# A nanobody against a Bacteroidota zeta toxin

The site on this zeta toxin from Bacteroidota poses a mixed chemical problem. Its β-strands and adjoining loops present leucine, isoleucine and aromatic side chains next to glutamates and small polar residues. A binder has to cover the greasy part while leaving the charged and polar groups with partners or access to water.

Target sequence, possibly one domain of the protein: MLVFWLNSEELAISRVETRVKEGGHHIPEDVIRRRYKSGLKNFFNLYLAKVDNWLFVNNSGDTYEIIAEGALKEETISNVEQWEDLKRNYYGN

Starting nanobody: QVQLVESGGGLVQAGGSLRLSCAASGSDISNRLVGWYRQAPGKQRELVAAILSNGQTLYADSVKGRFTLSRDNAKNTVYLQMNSLKPEDTAVYYCNVLAGRQYWGQGTQVTVSS

Co-folded model of the target and the binder:
Amino acid sequence: MLVFWLNSEELAISRVETRVKEGGHHIPEDVIRRRYKSGLKNFFNLYLAKVDNWLFVNNSGDTYEIIAEGALKEETISNVEQWEDLKRNYYGN
Amino acid sequence: QVQLVESGGGLVQAGGSLRLSCAASGSDISNRLVGWYRQAPGKQRELVAAILSNGQTLYADSVKGRFTLSRDNAKNTVYLQMNSLKPEDTAVYYCNVLAGRQYWGQGTQVTVSS
């Protein structure tokens, strides 16, 4: 499972607005925010424990940053601060 | 203990090709996440490409369509085929493996001249 994470709802809205200007479909802001939150909540509470392999990638900048990796129920945390913040906000909610 | 040795770097003209190898010893990497990273002078290390145990691949946008990851499990080796090289691809390239912890190779220099 590959997870491409944007580090704020505002960035997610901005990325959708750019796609609309390039000919994509409009998506209401409240829908974007809801999907952003539910996607992260589902990853931490449903998928993290069930998948054999996952990669959590920060896609907020010009290059990808691996935040955390999981294989065979082992975790390697490459960015501890961002990973703990994500868990605080979305795990158990 | 996993040891990683990168090879295949060198000097090449723009538009050329190189094939990097990451040979592993001390553990089987056939079911492991393997990543290629690069670091240019004065820049932070960045992810170039990764291959998961299930064969899924991830490429940085800057290399999509030009670079290809492959795995040879019989040789315990991962390859990075780099085509249509640009001066911006000049960097030290590092192999990384997740096997309980992260393991890094020594790096191999790639220099692309204009």

All structures and binding outcomes here are computed, and none is measured in the lab. Numbering runs sequentially along each chain and follows no antibody scheme. Each trial makes replacements in the nanobody and is compared with the parent, the best design up to that point.

At the start, the nanobody's CDR2 lies against target Leu2, Phe4, Asn53 and Tyr64. CDR1 meets target Leu55 and Glu69, CDR3 reaches Thr76 and Ser78, and the framework rests on Thr63 and Ile66.

## Trial 1: Leu58Asn

With Leu58Asn in CDR2, predicted affinity decreases. The parent's leucine nestles against target Phe4 and Tyr64, whereas the variant cannot be placed reliably. A polar amide is probably a poor substitute for hydrocarbon beside these aromatic rings.

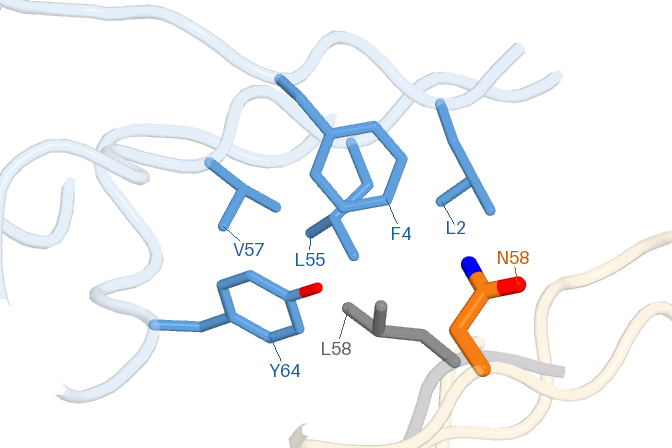
Leu58Asn overlaid on the parent's pose near target Phe4 and Tyr64, with the old side chain gray, the new one orange and target residues blue. Dashes in these pictures mark polar contacts in a single prediction; the description keeps to bonds found in a majority of the models.

## Trial 2: Leu52Phe and Gly55Asn

The CDR2 pair Leu52Phe and Gly55Asn comes out behind in the prediction. In the parent, Leu52 leans on target Leu2 and Gly55 has no lasting contact. The variant's binding mode is uncertain. Either the bulkier ring or the loss of glycine's backbone freedom could be responsible.

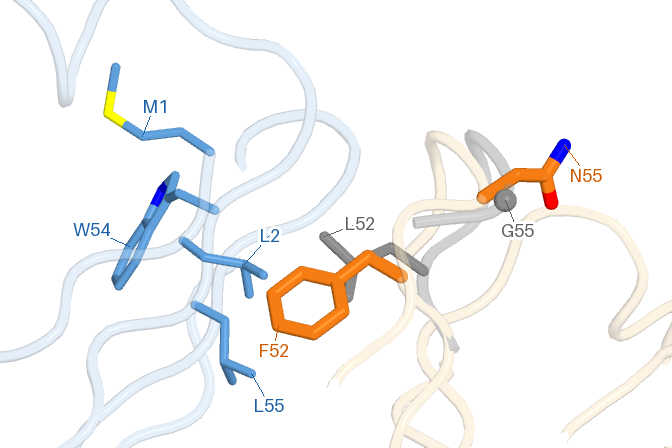
Leu52Phe and Gly55Asn on the parent's pose, with target Met1, Leu2, Trp54 and Leu55.

## Trial 3: Arg32Leu

Arg32Leu in CDR1 is computed to be unfavorable. The arginine only grazes target Glu74, yet no dependable pose emerges with leucine. Opposite charges attract even without close contact, so the positive charge may matter near this acidic residue.

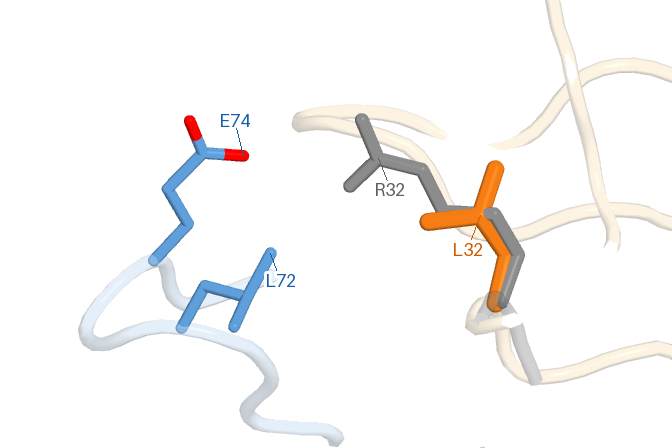
Arg32Leu on the parent's pose, beside target Leu72 and Glu74.

## Trial 4: Gly100Tyr

Predicted binding is weaker with Gly100Tyr in CDR3. The glycine brushes target Thr76, and the tyrosine variant finds no settled position. A large ring may crowd the target strand, or the loop may need a backbone shape that glycine adopts more easily.

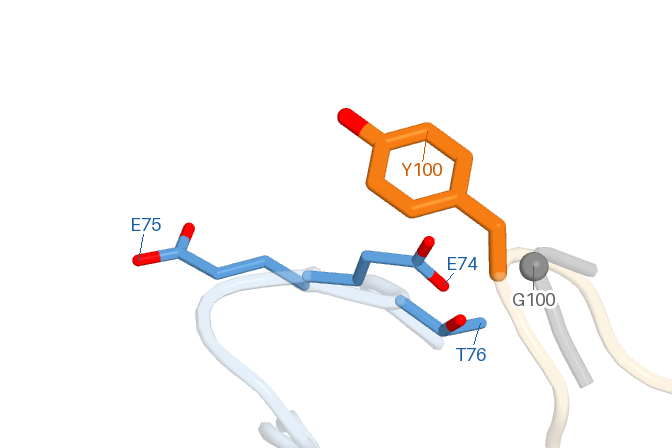
Gly100Tyr on the parent's pose, near target Glu74, Glu75 and Thr76.

## Trial 5: Tyr59Phe and Asn96Arg

Tyr59Phe in CDR2 and Asn96Arg in CDR3 together leave predicted affinity about the same. Either ring at position 59 just skims target Tyr64. Asn96 has no regular partner, and arginine comes only into marginal contact with target Glu69, forming no salt bridge. Neither replacement is kept.

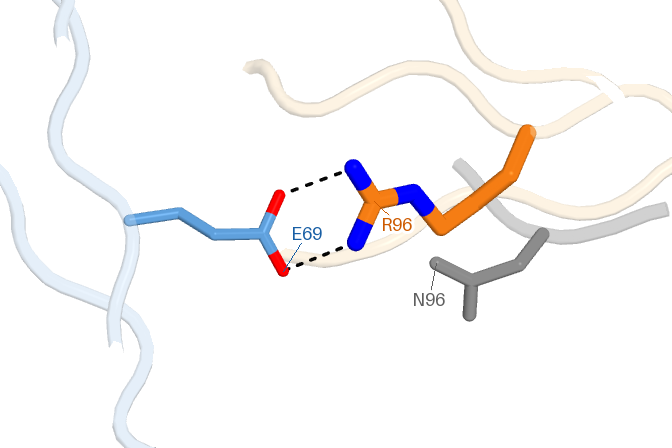
Asn96Arg with target Glu69.

## Trial 6: Gln102Leu

Gln102Leu in CDR3 is predicted to be harmful. The glutamine hydrogen-bonds to target Ser78, which a leucine side chain cannot do, and the variant's placement is unreliable. This polar edge of the site seems to suit an amide better than a hydrocarbon.

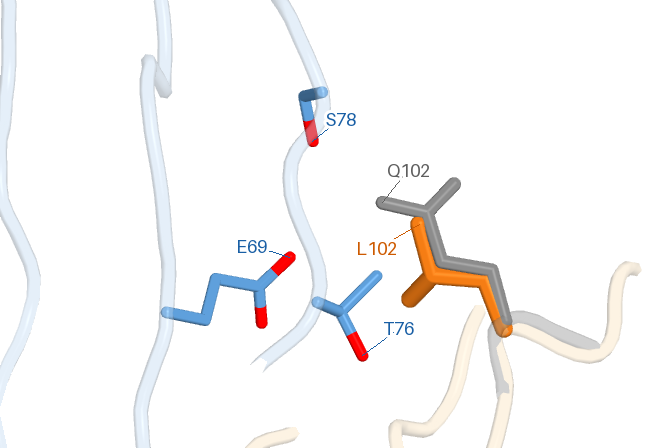
Gln102Leu on the parent's pose, with target Glu69, Thr76 and Ser78.

## Trial 7: Leu52Phe

On its own, Leu52Phe lowers predicted affinity. Leucine's fit against target Leu2 again gives way to an uncertain pose, so this replacement is enough to cause a loss without Gly55Asn. Both side chains are hydrophobic, which points to size or shape as the difficulty.

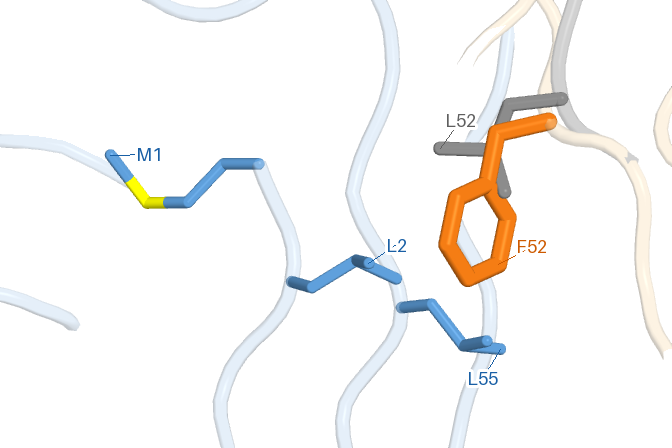
Leu52Phe on the parent's pose, near target Met1, Leu2 and Leu55.

## Trial 8: Ala99Leu

Ala99Leu in CDR3 comes out ahead in the prediction. Neither side chain makes a consistent contact with the target, so local contacts do not explain the gain. Over in CDR2, Ser53 acquires backbone and side-chain hydrogen bonding to target Glu69. The leucine may act indirectly, by altering the loop or how the nanobody sits. This variant becomes the parent.

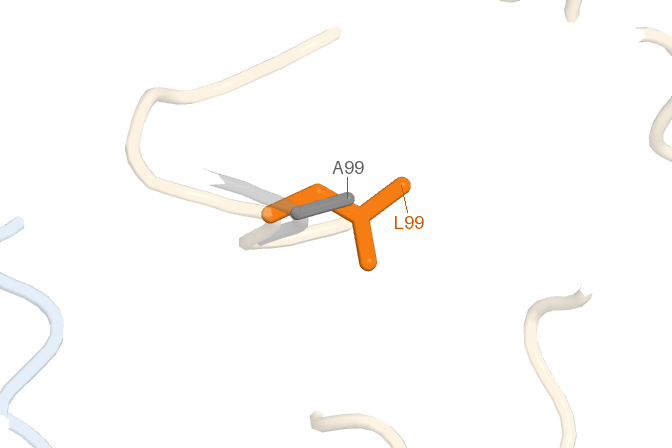
Ala99Leu, with the earlier binder laid onto the variant's pose and no target residue close enough to draw.

## Trial 9: Tyr59Arg

Tyr59Arg is predicted to be harmless but no help. Arginine, like tyrosine, has only a glancing contact with target Tyr64. The position appears too peripheral for an exchange of ring for charge to matter, and the parent stays as it is.

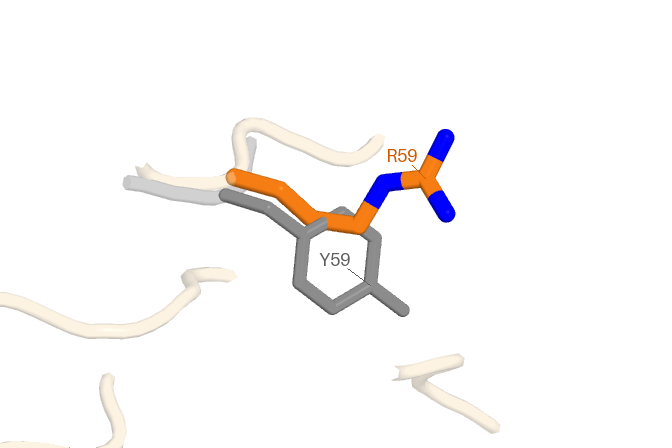
Tyr59Arg, with no target residue close enough to draw.

## Trial 10: Asn54Gly and Leu99Ala

Predicted affinity decreases sharply when Asn54Gly in CDR2 is combined with Leu99Ala. The first removes a side chain resting against target Asn53, and the second undoes the gain of trial 8. No convincing complex is obtained. The reversion probably accounts for some of the loss, but the share due to glycine is unknown.

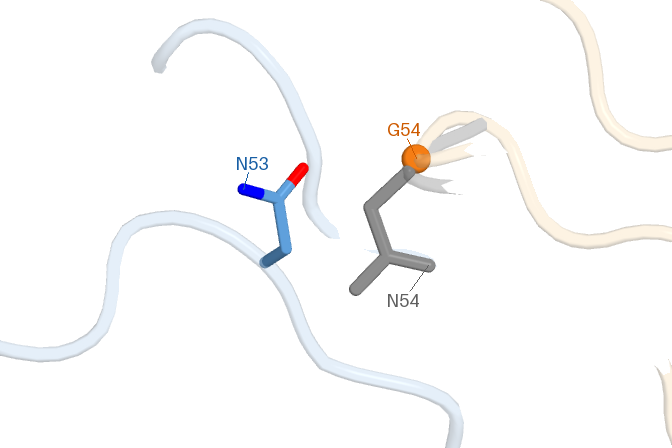
Asn54Gly on the parent's pose, beside target Asn53.

## Trial 11: Leu33Phe and Tyr59Arg

Predicted binding is much stronger with Leu33Phe in CDR1 plus Tyr59Arg. Leu33 contacts target Leu55, Ile66 and Glu69, while phenylalanine settles on just the hydrophobic Leu55 and Ile66. Position 59 still only skims target Tyr64. Since Tyr59Arg alone is neutral in the same parent, the phenylalanine likely drives the gain, perhaps by covering this greasy surface more fully.

Contacts shift elsewhere too. Binder Arg32 now lies against target Leu72, and Leu98 against target Glu69. Binder Ser53 trades its hydrogen bonding with Glu69 for target Asn53, which Asn54 no longer rests on. Both replacements pass into the new parent.

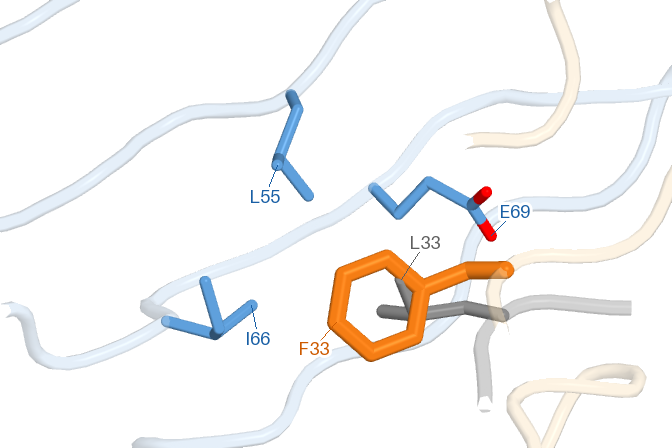
Leu33Phe with target Leu55, Ile66 and Glu69.

## Trial 12: Arg32Ala and Leu98Asn

Arg32Ala with Leu98Asn in CDR3 falls far behind in the prediction. In this parent, Arg32 forms a salt bridge with target Glu74 as well as touching Leu72, and Leu98 sits against target Glu69 and Thr76. The variant has no trustworthy pose. It gives up both a charge and a hydrophobic side chain, and their effects cannot be separated here.

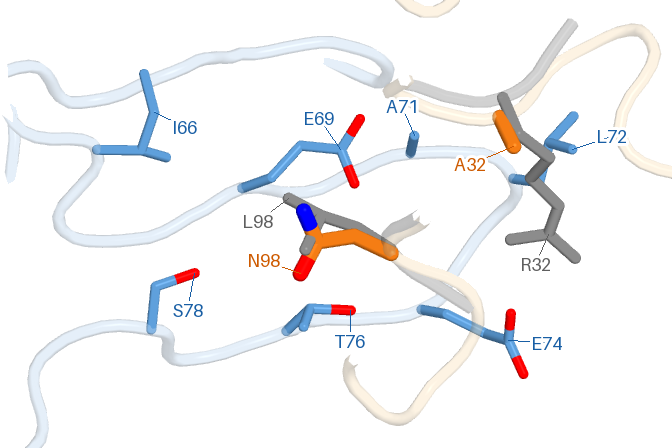
Arg32Ala and Leu98Asn on the parent's pose, with target Glu69, Leu72, Glu74 and Thr76.

## Trial 13: Leu58Trp

Leu58Trp is computed to be strongly unfavorable. Leucine fits against target Phe4 and Tyr64, but the tryptophan variant cannot be docked with any certainty. Taken with Leu58Asn, this suggests a spot that needs nonpolar character and has limited room.

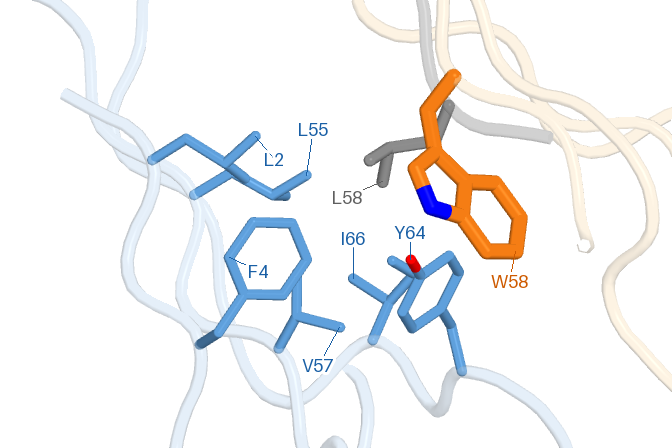
Leu58Trp on the parent's pose, among target Leu2, Phe4, Leu55, Val57, Tyr64 and Ile66.

## Trial 14: Arg32Tyr

Arg32Tyr brings a large decrease in predicted affinity. The salt bridge to target Glu74 and the close fit against Leu72 give way to faint contacts with Ala71, Leu72 and Glu74. Binder Phe33 picks up target Glu69 without making up the difference. Arginine probably suits this spot because it offers a hydrocarbon stem to the leucine and a charged tip to the glutamate.

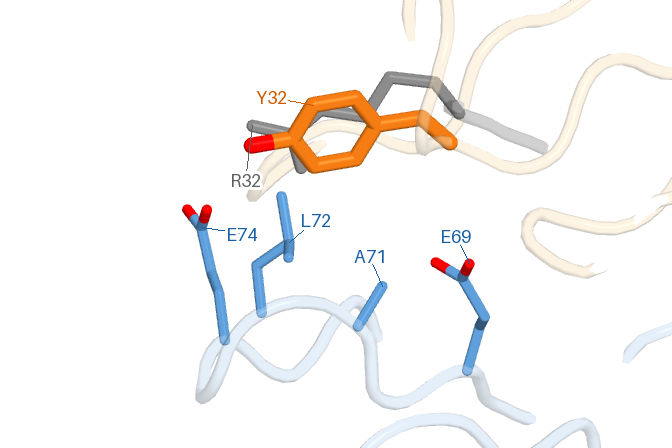
Arg32Tyr with target Glu69, Ala71, Leu72 and Glu74.

## Trial 15: Phe33Tyr and Leu99Phe

With Phe33Tyr and Leu99Phe, predicted binding is weaker. Tyrosine keeps the contacts with target Leu55 and Ile66, and either residue at 99 only brushes target Glu74 and Thr76, so the contacts leave the loss unexplained. A hydroxyl near hydrophobic surface could be costly, as could a ring in CDR3, but neither is tested alone.

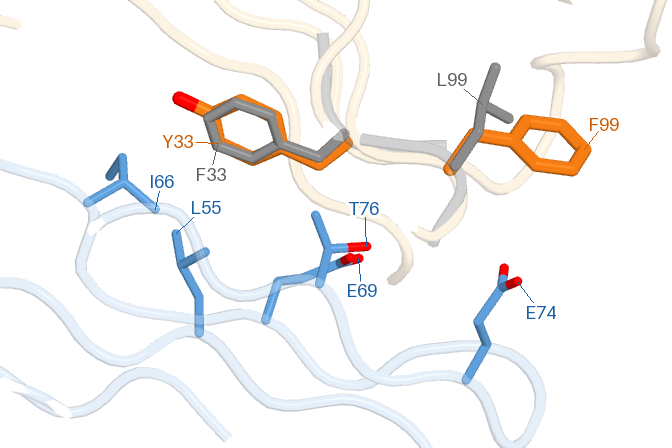
Phe33Tyr and Leu99Phe with target Leu55, Ile66, Glu69, Glu74 and Thr76.

## Trial 16: Ser53Leu

Ser53Leu in CDR2 is predicted to be very harmful. The serine hydrogen-bonds to target Asn53, and with leucine the complex is poorly defined. The replacement removes a hydroxyl and adds bulk, either of which could upset this polar contact.

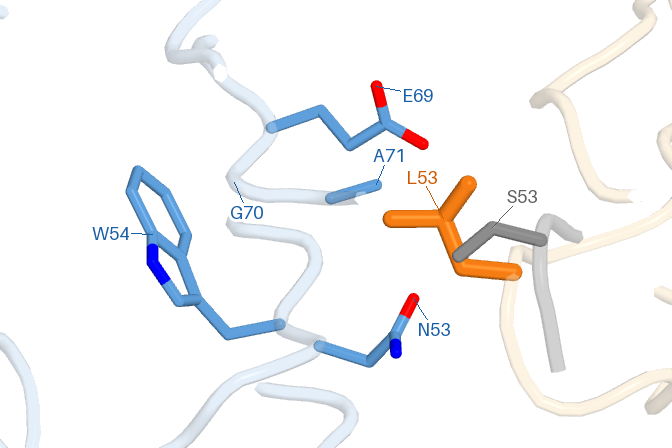
Ser53Leu on the parent's pose, near target Asn53, Trp54 and Glu69.

## Trial 17: Arg32Tyr and Arg101Tyr

Arg32Tyr together with Arg101Tyr in CDR3 comes out far behind in the prediction. Position 101 stays in marginal contact with target Thr76, and binder Phe33 again gains target Glu69. This time Tyr32 holds on to target Leu72, but the salt bridge to Glu74 is still gone. Every variant lacking Arg32 has a weaker predicted interaction, which suggests that the charge matters.

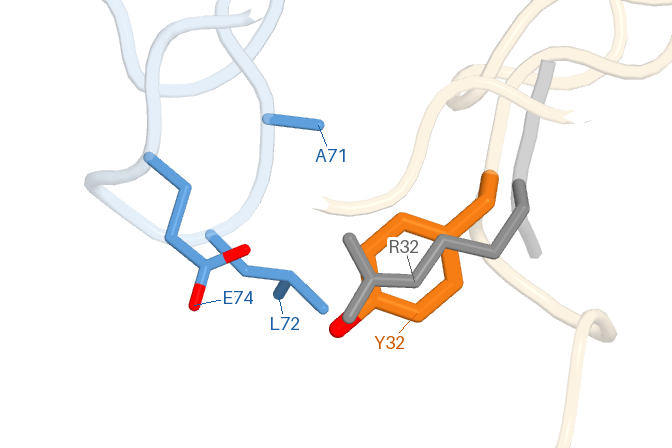
Arg32Tyr with target Ala71, Leu72 and Glu74.

## Trial 18: Arg101Lys

Predicted affinity is essentially unchanged by Arg101Lys. Both side chains are long and positive, and both merely graze target Thr76, so the interface has little to distinguish them by. The parent keeps its arginine.

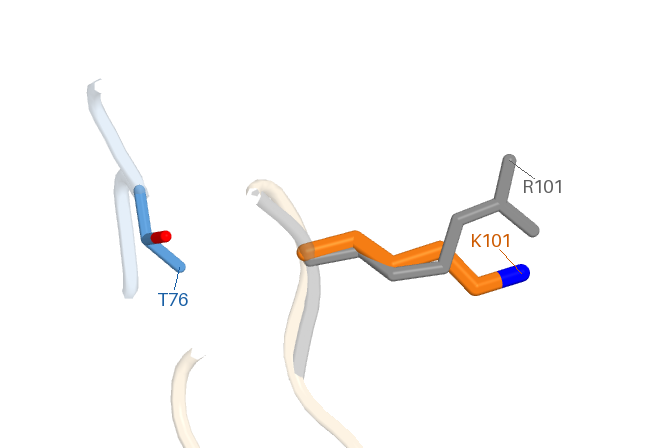
Arg101Lys beside target Thr76.

## The resulting design

The best design is the one from trial 11, carrying Leu33Phe, Tyr59Arg and Ala99Leu. Its predicted binding is far stronger than that of the starting nanobody, and its interface is modelled with confidence.

Final sequence: QVQLVESGGGLVQAGGSLRLSCAASGSDISNRFVGWYRQAPGKQRELVAAILSNGQTLRADSVKGRFTLSRDNAKNTVYLQMNSLKPEDTAVYYCNVLLGRQYWGQGTQVTVSS

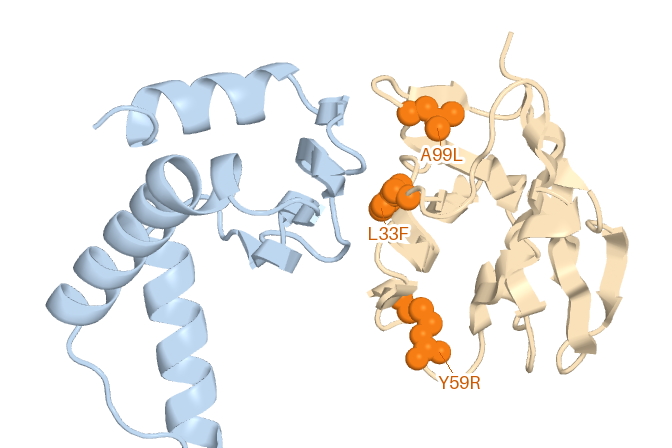
The whole final complex, with the target pale blue, the binder pale orange and the side chains that differ from the start as orange spheres.

## What this target wants from a binder

The predictions favor hydrophobic side chains matched in size to the target's nonpolar surface. That means phenylalanine at binder position 33 over target Leu55 and Ile66, leucine at 52 against Leu2 and Leu55, and leucine at 58 against Phe4 and Tyr64. Binder Leu98 covers target Glu69 and Thr76, and framework Glu46 and Leu47 rest on target Thr63 and Ile66, though none of these three is tested alone.

Around that core, the predictions favor specific polar partners. Binder Arg32 pairs with target Glu74 while lying along Leu72, and Ser53 hydrogen-bonds to target Asn53. Gln102 stays against target Ser78, and Gly100 makes a backbone hydrogen bond to target Thr76. Leucine is preferred to alanine at 99, apparently for an indirect reason. Position 59 tolerates arginine, and 101 accepts either arginine or lysine.

The changes the predictions argue against are removing the charge at 32, putting large rings at 52, 58 or 100, making 58 polar, and placing leucine at the polar positions 53 and 102.